A helical minibinder against a bacterial nucleotidyltransferase family protein

The starting design was a 63-residue minibinder that laid its first and third helices against a bacterial nucleotidyltransferase family protein. Every structure and outcome described here was computed, and nothing was measured.

Target sequence: MLIALLDAKAEFVLVGGWAVVLYGHVRSTDDMDIFVRASPENSERVYAALEAFGAPLRTHGVHARHFANEGDAYRFGVAPLKVEILTKISGVSFVEALQGSRTFELDGYQVPYIGKAALIANKKSAARYKDLADVEELERLPGD

Starting binder sequence: SMEENQKFLHKQLSLYRKEARAAKTPEEKKAVFEKYKKMLEKSGPLGLSTLNLIEHLYWIILN

Co-folded model of the target and the binder:
């Protein structure tokens, strides 16, 4: 999935529990949450990547422009893996998510994940109990 | 520290994928996964978090 997005030149960042663990916070995560830029052009790239991966797009009613507008999402997967493609996250724009973004290496690719400040802002905005725990751990090293 | 945890996690992901990519058959890929699973299950809570991400990568390869 991640490599297919990079090959299609889709604009995306990893968010959610994957991003928290990638920053070194010890916890489990059930989903891979992928935040994509909401635009017609990027929607077609994301669709192409999902199609190349083999996601059941037409069965699920997903079309090439499904991700063109903020608010649309697509969740798919088999146990134990679930993948969520998001066009909007709480409190953070896609441009803000890229600010301070980091990467990890996978198969010679650099896979982007949300910047630490943006991740904290997203979690604070969502304000679920576990999100506040994530914020506390992400903030353990003093920032100014 | 989170910085030390991050270094460990990033290294384990990279090493796992390198070995998994080098494996030629589904049986060999499963053996690589099981090797990392056994090692990480013994590495405490950080090992379990790392294994959780590797499980996602392994299931993605199978599909």
């Amino acid at each position: 999935m991640l490599i297919a997005l990079l090959d299609a030149k889709a604009e995306f960042v990893l968010v959610g529990g994957w991003a928290v663990v990638l920053y070194g916070h010890v916890r489990s995560t059930d989903d891979m949450d992928i935040f994509v830029r909401a635009s017609p052009e990027n929607s077609e790239r994301v669709y192409a990547a999902l199609e190349a991966f083999g996601a059941p797009l037409r069965t699920h009613g997903v079309h090439a422009r499904h991700f063109a507008n903020e608010g649309d999402a697509y969740r798919f997967g088999v146990a134990p893996l679930k993948v969520e493609i998001l066009t909007k996250i709480s409190g953070v724009s896609f441009v803000e998510a890229l600010q301070g973004s980091r990467t990890f290496e996978l198969d010679g690719y650099q896979v982007p994940y949300i910047g630490k400040a943006a991740l904290i802002a997203n979690k604070k905005s969502a304000a679920r109990y576990k999100d506040l725990a994530d914020v506390e751990e992400l903030e353990r090293l003093p920032g100014d | 520290s989170m910085e030390e945890n991050q270094k460990f996690l990033h290294k384990q992901l990279s090493l796992y994928r390198k070995e998994a990519r080098a494996a030629k058959t589904p049986e060999e890929k499963k053996a690589v996964f099981e090797k990392y699973k056994k090692m990480l299950e013994k590495s405490g809570p950080l090992g379990l978090s790392t294994l959780n991400l590797i499980e996602h990568l392994y299931w993605i390869i199978l599909n």

On binder helix 1, Asn5, Gln6 and His10 hydrogen-bonded to the target backbone at Leu22 and Gly24, while Arg17 and Arg21 formed salt bridges with target Asp107. On helix 3, Ser49, Asn52 and His56 bonded to the backbone of a target loop at Arg27 and Thr29, and Leu53, His56 and Leu57 gathered around target Trp18. Each candidate was made from the best design so far, called the parent, and compared with it.

The first candidate carried S49T in helix 3, where the serine bonded to the backbone of target Arg27. The predicted outcome was a large gain of affinity, and this design became the parent. Threonine kept the bond and also packed against target Val21 and Val26. Its extra methyl group probably covered nonpolar surface without costing the hydroxyl its partner.

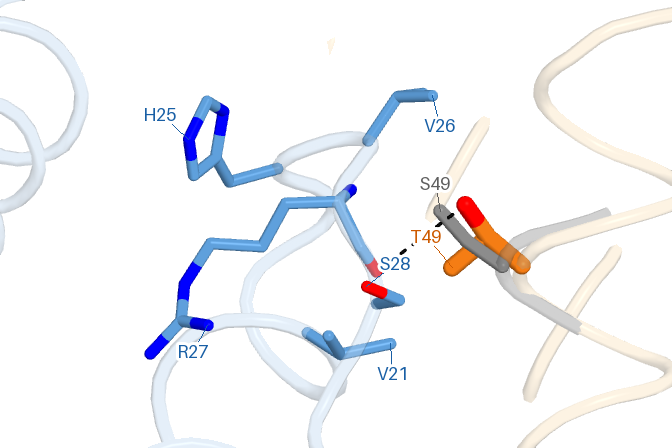
S49T near target Val21, Val26 and Arg27, with the old side chain in gray, the new one in orange and target residues in blue. Throughout, dashed lines are the polar contacts of just the one model drawn; the discussion ignores those that don't recur across predictions.

R17A shortened a helix 1 arginine that lay against target Leu106 and Asp107. The computed verdict was essentially unchanged binding, so the parent stayed. Alanine still touched Leu106, which suggested that the long, charged end of the arginine added little.

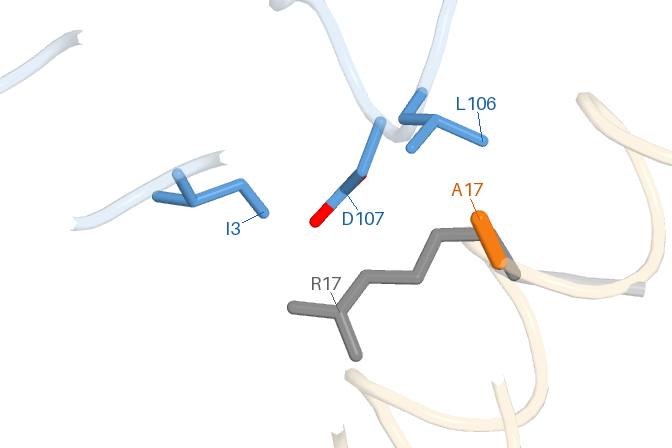
R17A beside target Ile3, Leu106 and Asp107.

Q6M replaced the helix 1 glutamine that bonded to the backbone of target Leu22 and rested on Tyr23. After this mutation, the predicted affinity was far lower. The complex could not be modelled reliably, but a plausible cause was that methionine, though similar in length, lacks the amide that donated the hydrogen bond.

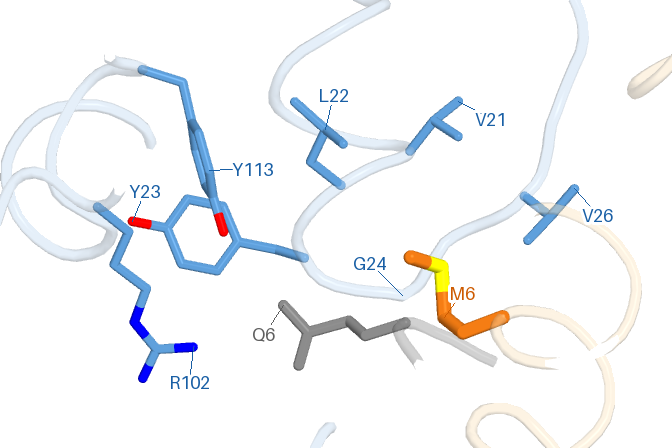
Q6M with target Leu22, Tyr23, Arg102 and Tyr113.

One turn along, H10Q changed a histidine that bonded to the backbone of target Leu22 and packed against Phe104 and Tyr113. The bottom line was poorer predicted binding. Glutamine kept the backbone bond, touched Leu22 and Phe104, and bonded to Tyr113. The flat histidine ring may have suited its aromatic neighbours better than a flexible amide did, even one with an added hydrogen bond.

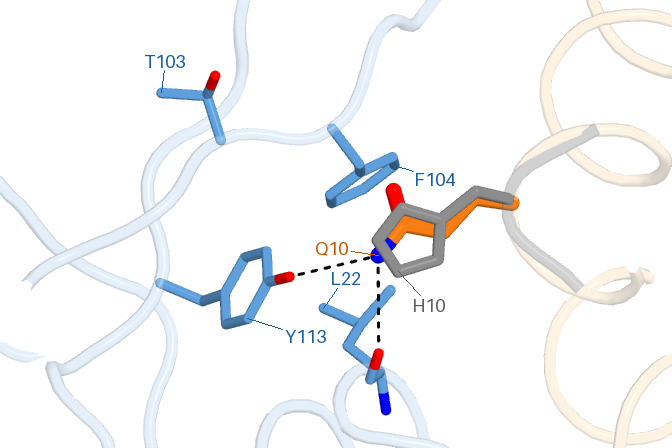
H10Q among target Leu22, Phe104 and Tyr113.

L53K put lysine in place of the helix 3 leucine lying on target Trp18 and Val21. With it, the design was predicted to rank far below the parent as a binder. No dependable bound arrangement emerged. Burying a charge on this nonpolar patch would probably strip away its water with nothing to compensate.

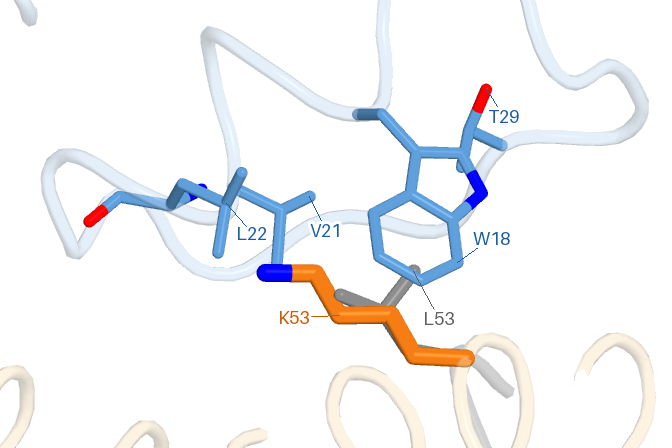
L53K laid onto the earlier design's pose, near target Trp18 and Val21.

H56W enlarged a helix 3 histidine that hydrogen-bonded to target Trp18 and the Thr29 backbone, and also touched Leu81. The predicted outcome was a large loss of affinity. Tryptophan spread across target Trp18, Asp30, Asp31, Met32, Leu81 and Lys82 but made neither hydrogen bond. Broader contact apparently could not replace well-placed polar atoms.

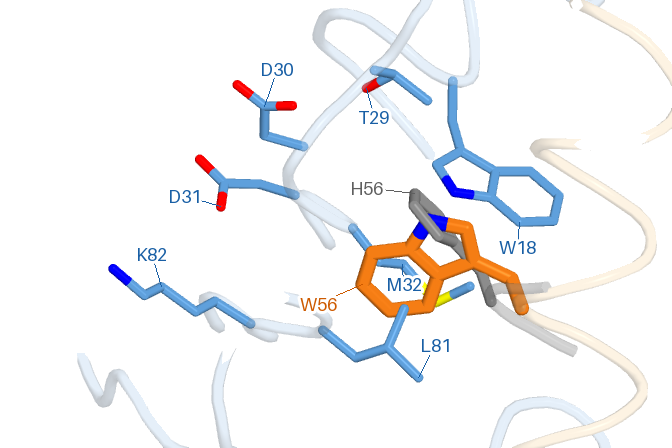
H56W with target Trp18, Thr29, Asp31 and Leu81.

Q6I placed isoleucine at the binder glutamine that met target Leu22 and Tyr23. The verdict was sharply reduced binding in the prediction, with no trustworthy structure to inspect. Like methionine, isoleucine has no side-chain donor, so the missing hydrogen bond was again a likely cause.

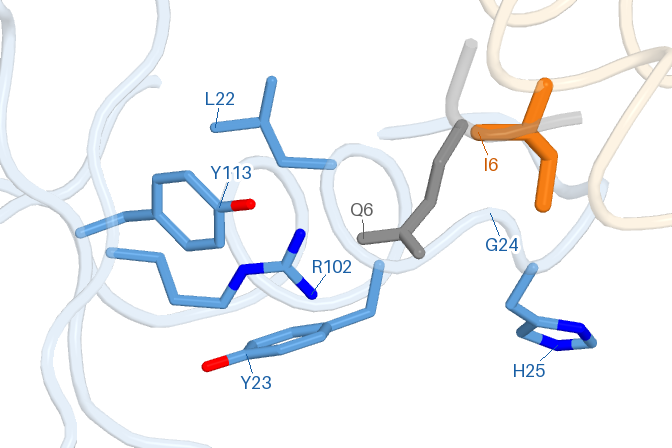
Q6I laid onto the earlier design's pose, beside target Leu22, Tyr23 and Arg102.

L57F swapped a helix 3 leucine, in contact with target Trp18 and Leu106, for phenylalanine. After the swap, the expected affinity was much lower, and the binder's placement was uncertain. Both residues are hydrophobic, so the trouble was presumably shape, with the rigid ring too large for the space.

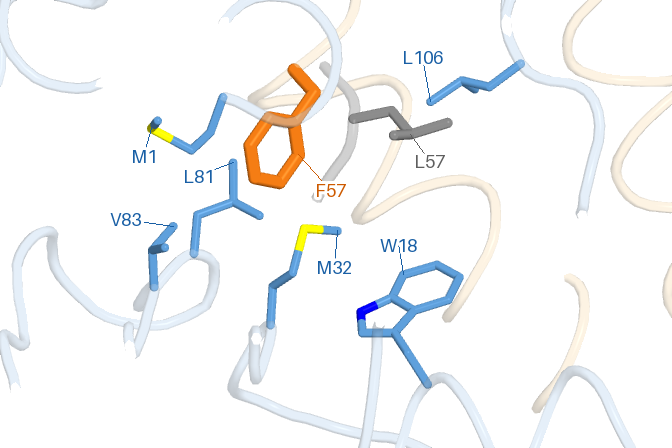
L57F among target Trp18, Met32 and Leu106.

P45S altered a helix 3 proline that only grazed target Val26. The modelled binder ranked far below the parent and had no well-defined position on the target. So slight a contact did not explain the result, although proline may have helped to set the local backbone shape.

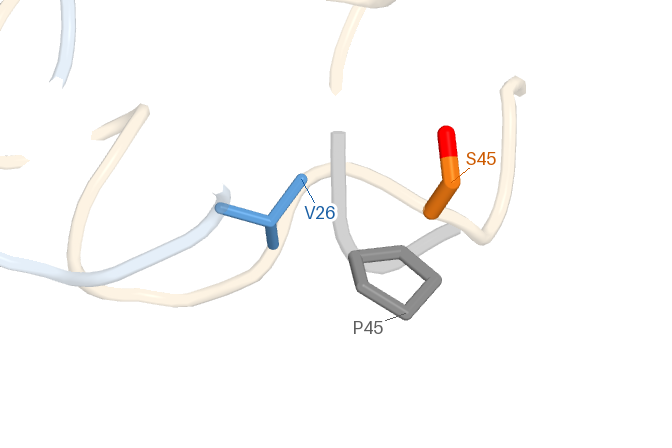
P45S laid onto the earlier design's pose, next to target Val26.

R17A/I61L combined the earlier alanine mutation with a change in helix 3. Binder Arg17 lay on target Leu106 and Asp107, while Ile61 scarcely reached target Met1, Leu2 and Leu106. The bottom line was improved predicted binding, and both mutations were carried forward. Ala17 kept its contact with Leu106. Leu61 packed against target Met1, Leu2, Trp18 and Met32, and its backbone hydrogen-bonded to those of Met1 and Leu2. Because R17A alone had made little difference to the same parent, the gain probably came from leucine, which branches farther from the backbone and may have fitted this patch better.

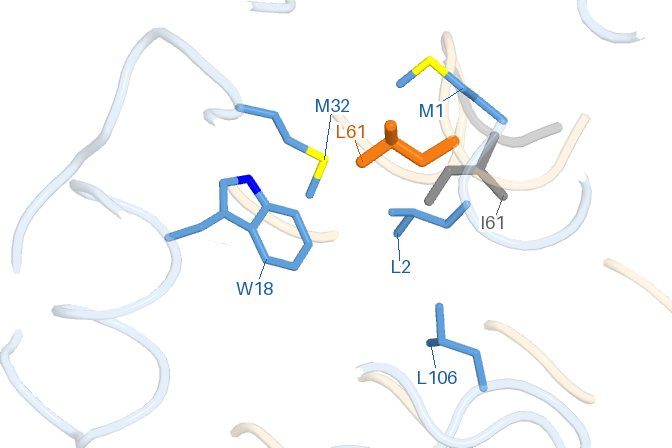
I61L with target Met1, Leu2, Trp18 and Met32.

L13V trimmed the helix 1 leucine that rested on target Phe104. The predicted outcome was no real change in affinity, and leucine was retained. Valine still reached Phe104, so a smaller hydrophobic residue seemed sufficient there.

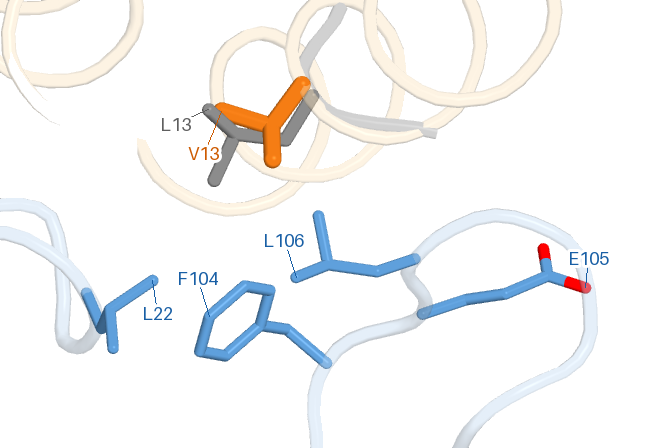
L13V near target Leu22, Phe104 and Leu106.

Q6Y/R21M changed two helix 1 residues. In this parent, Gln6 packed against target Tyr23 and hydrogen-bonded to its backbone and to Arg102, while binder Arg21 touched target Ile3 and formed a salt bridge with Asp107. The computed verdict was reduced binding. Tyr6 and Met21 preserved the packing but lost the hydrogen bonds and the salt bridge. Either loss could have been responsible.

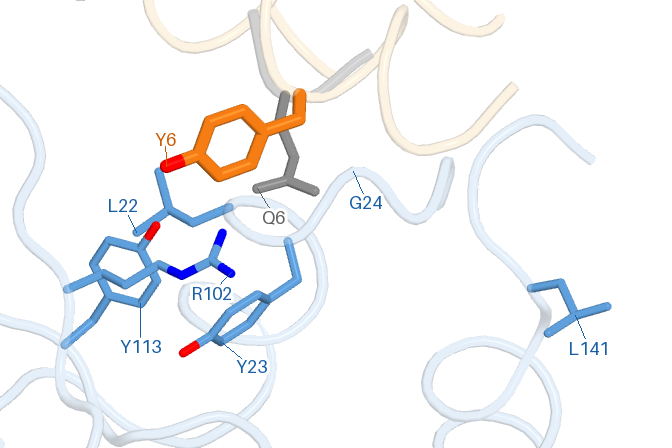
Q6Y beside target Tyr23, Arg102 and Tyr113.

Q6Y/A17V paired the same glutamine replacement with valine at the binder alanine touching target Leu106. After these mutations, the modelled affinity was far lower. Tyr6 again lay on target Tyr23 without hydrogen bonds, Val17 stayed on Leu106, and binder His56 lost its bond to target Trp18. Valine is less favorable in a helix than alanine or arginine and may have added to the cost, but neither mutation was tested alone.

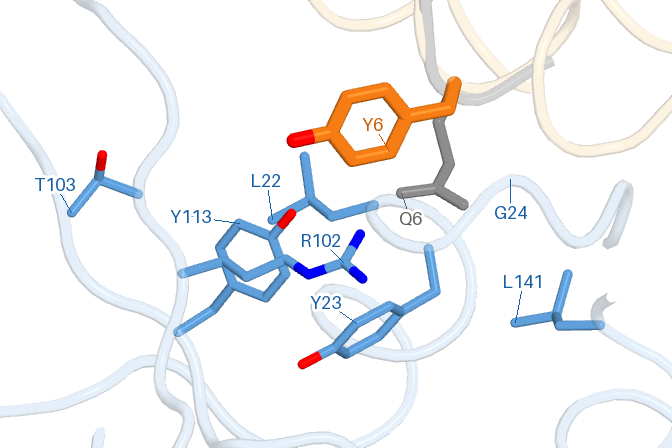
Q6Y with target Tyr23, Arg102, Thr103 and Leu141.

K18T/L61V changed a helix 1 lysine at the fringe of target Asp107 and the helix 3 leucine seated against target Met1, Leu2, Trp18 and Met32. The bottom line was poorer expected binding. Thr18 remained peripheral, while Val61 lost the Trp18 contact and the backbone bond to Leu2. Valine may have been too short, though an effect of threonine on helix 1 could not be excluded.

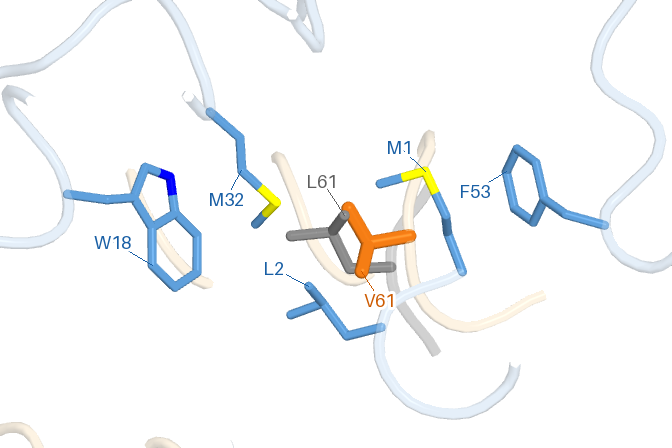
L61V among target Met1, Leu2, Trp18 and Met32.

N5L replaced the helix 1 asparagine that bonded to the backbone of target Gly24. With leucine there, the design was predicted to rank below the parent as a binder. The new side chain only brushed target Gly24 and Val26. Glycine offers little besides its backbone, which probably made an amide the better partner.

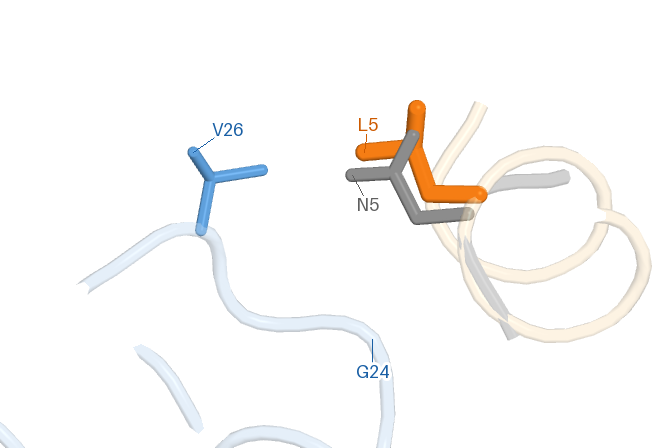
N5L next to target Gly24 and Val26.

M2L/L13P changed two helix 1 residues: Met2, which touched target Gly24, His25, Glu137 and Leu141, and Leu13, which touched target Phe104. The predicted outcome was a large loss of affinity, and no reliable complex was obtained. Proline lacks the backbone NH needed in the middle of a helix, making it the natural suspect, but the two effects were not separated.

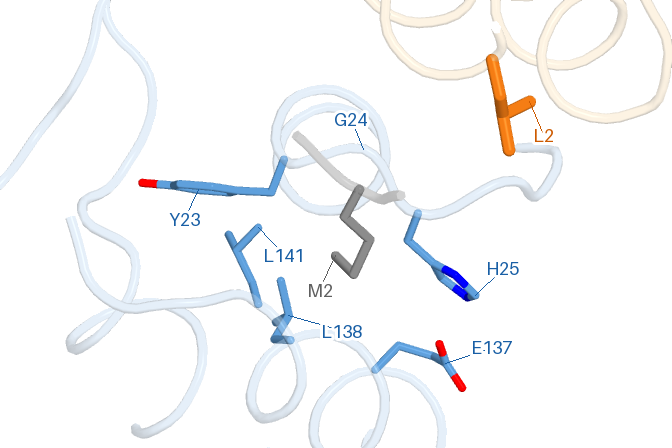
M2L laid onto the earlier design's pose, near target Gly24, His25, Glu137 and Leu141.

N63Q lengthened the binder's C-terminal residue, which had only marginal contact with target Met1 and Phe53. The computed verdict was about the same binding, and the parent was kept. Glutamine packed against Phe53, but a contact made from a presumably mobile chain end seemed to be worth little.

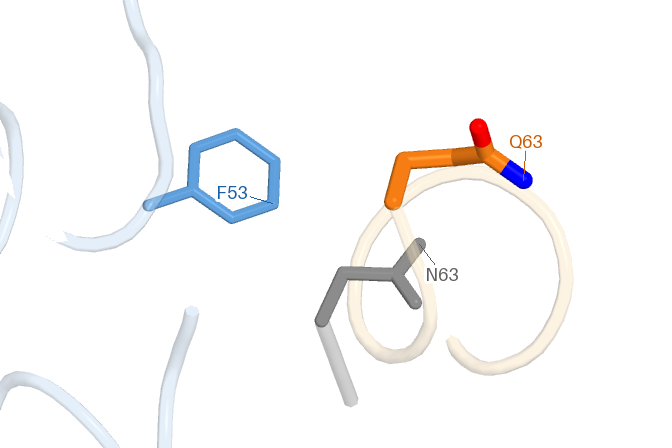
N63Q beside target Phe53, with the old binder laid onto the new pose.

L9I exchanged the helix 1 leucine on target Val21 for its isomer. After this mutation, the predicted affinity was higher, and the change was kept. Isoleucine touched the same valine, so the contacts did not explain the gain, though a subtly better fit was possible.

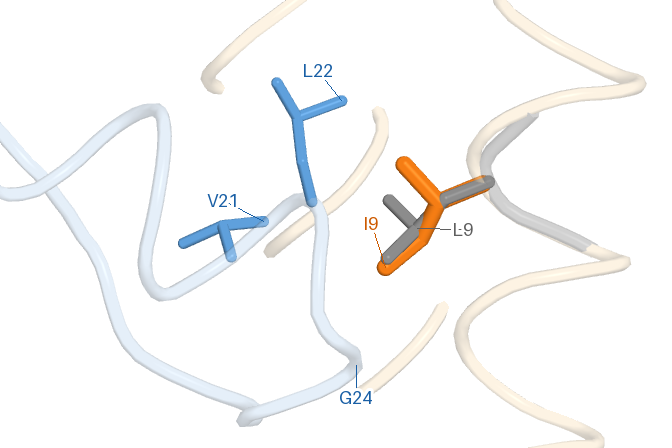
L9I with target Val21, Leu22 and Gly24.

The best design overall was L9I/R17A/S49T/I61L. It was predicted to bind far better than the start, and its interface was modelled with confidence.

Final binder sequence: SMEENQKFIHKQLSLYAKEARAAKTPEEKKAVFEKYKKMLEKSGPLGLTTLNLIEHLYWILLN

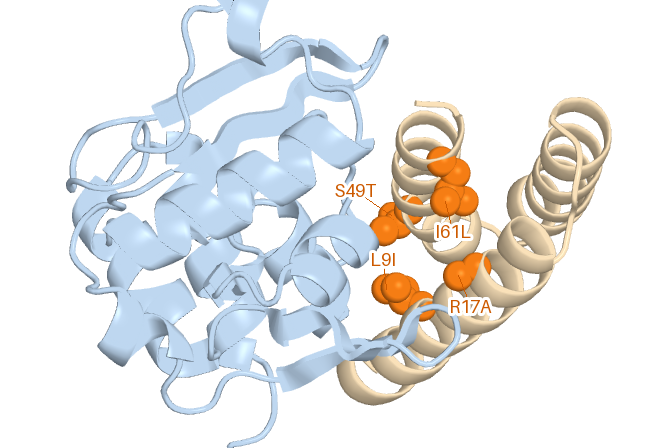
The whole final complex, with the target in pale blue, the binder in pale orange and the side chains that differ from the start as orange spheres.

The predictions favored a binder that met the target's backbone from Leu22 to Thr29 with polar side chains. On helix 1 that meant asparagine at 5, glutamine at 6 and histidine at 10. On helix 3 it meant threonine at 49, which both bonded and packed, and histidine at 56, which also bonded to target Trp18. Binder Asn52 and the salt bridge from binder Arg21 persisted, although neither was tested alone.

They also favored closely fitted aliphatic residues on the nonpolar surface around target Trp18 and Val21: leucine at binder positions 53, 57 and 61, and isoleucine at 9. Positions 13 and 17 tolerated valine and alanine respectively, and 63 accepted glutamine. The changes they disfavored were hydrophobic replacements for the amides at 5 and 6, a positive charge at 53, bulkier aromatics at 56 or 57, serine in place of Pro45, and probably a proline in the middle of helix 1.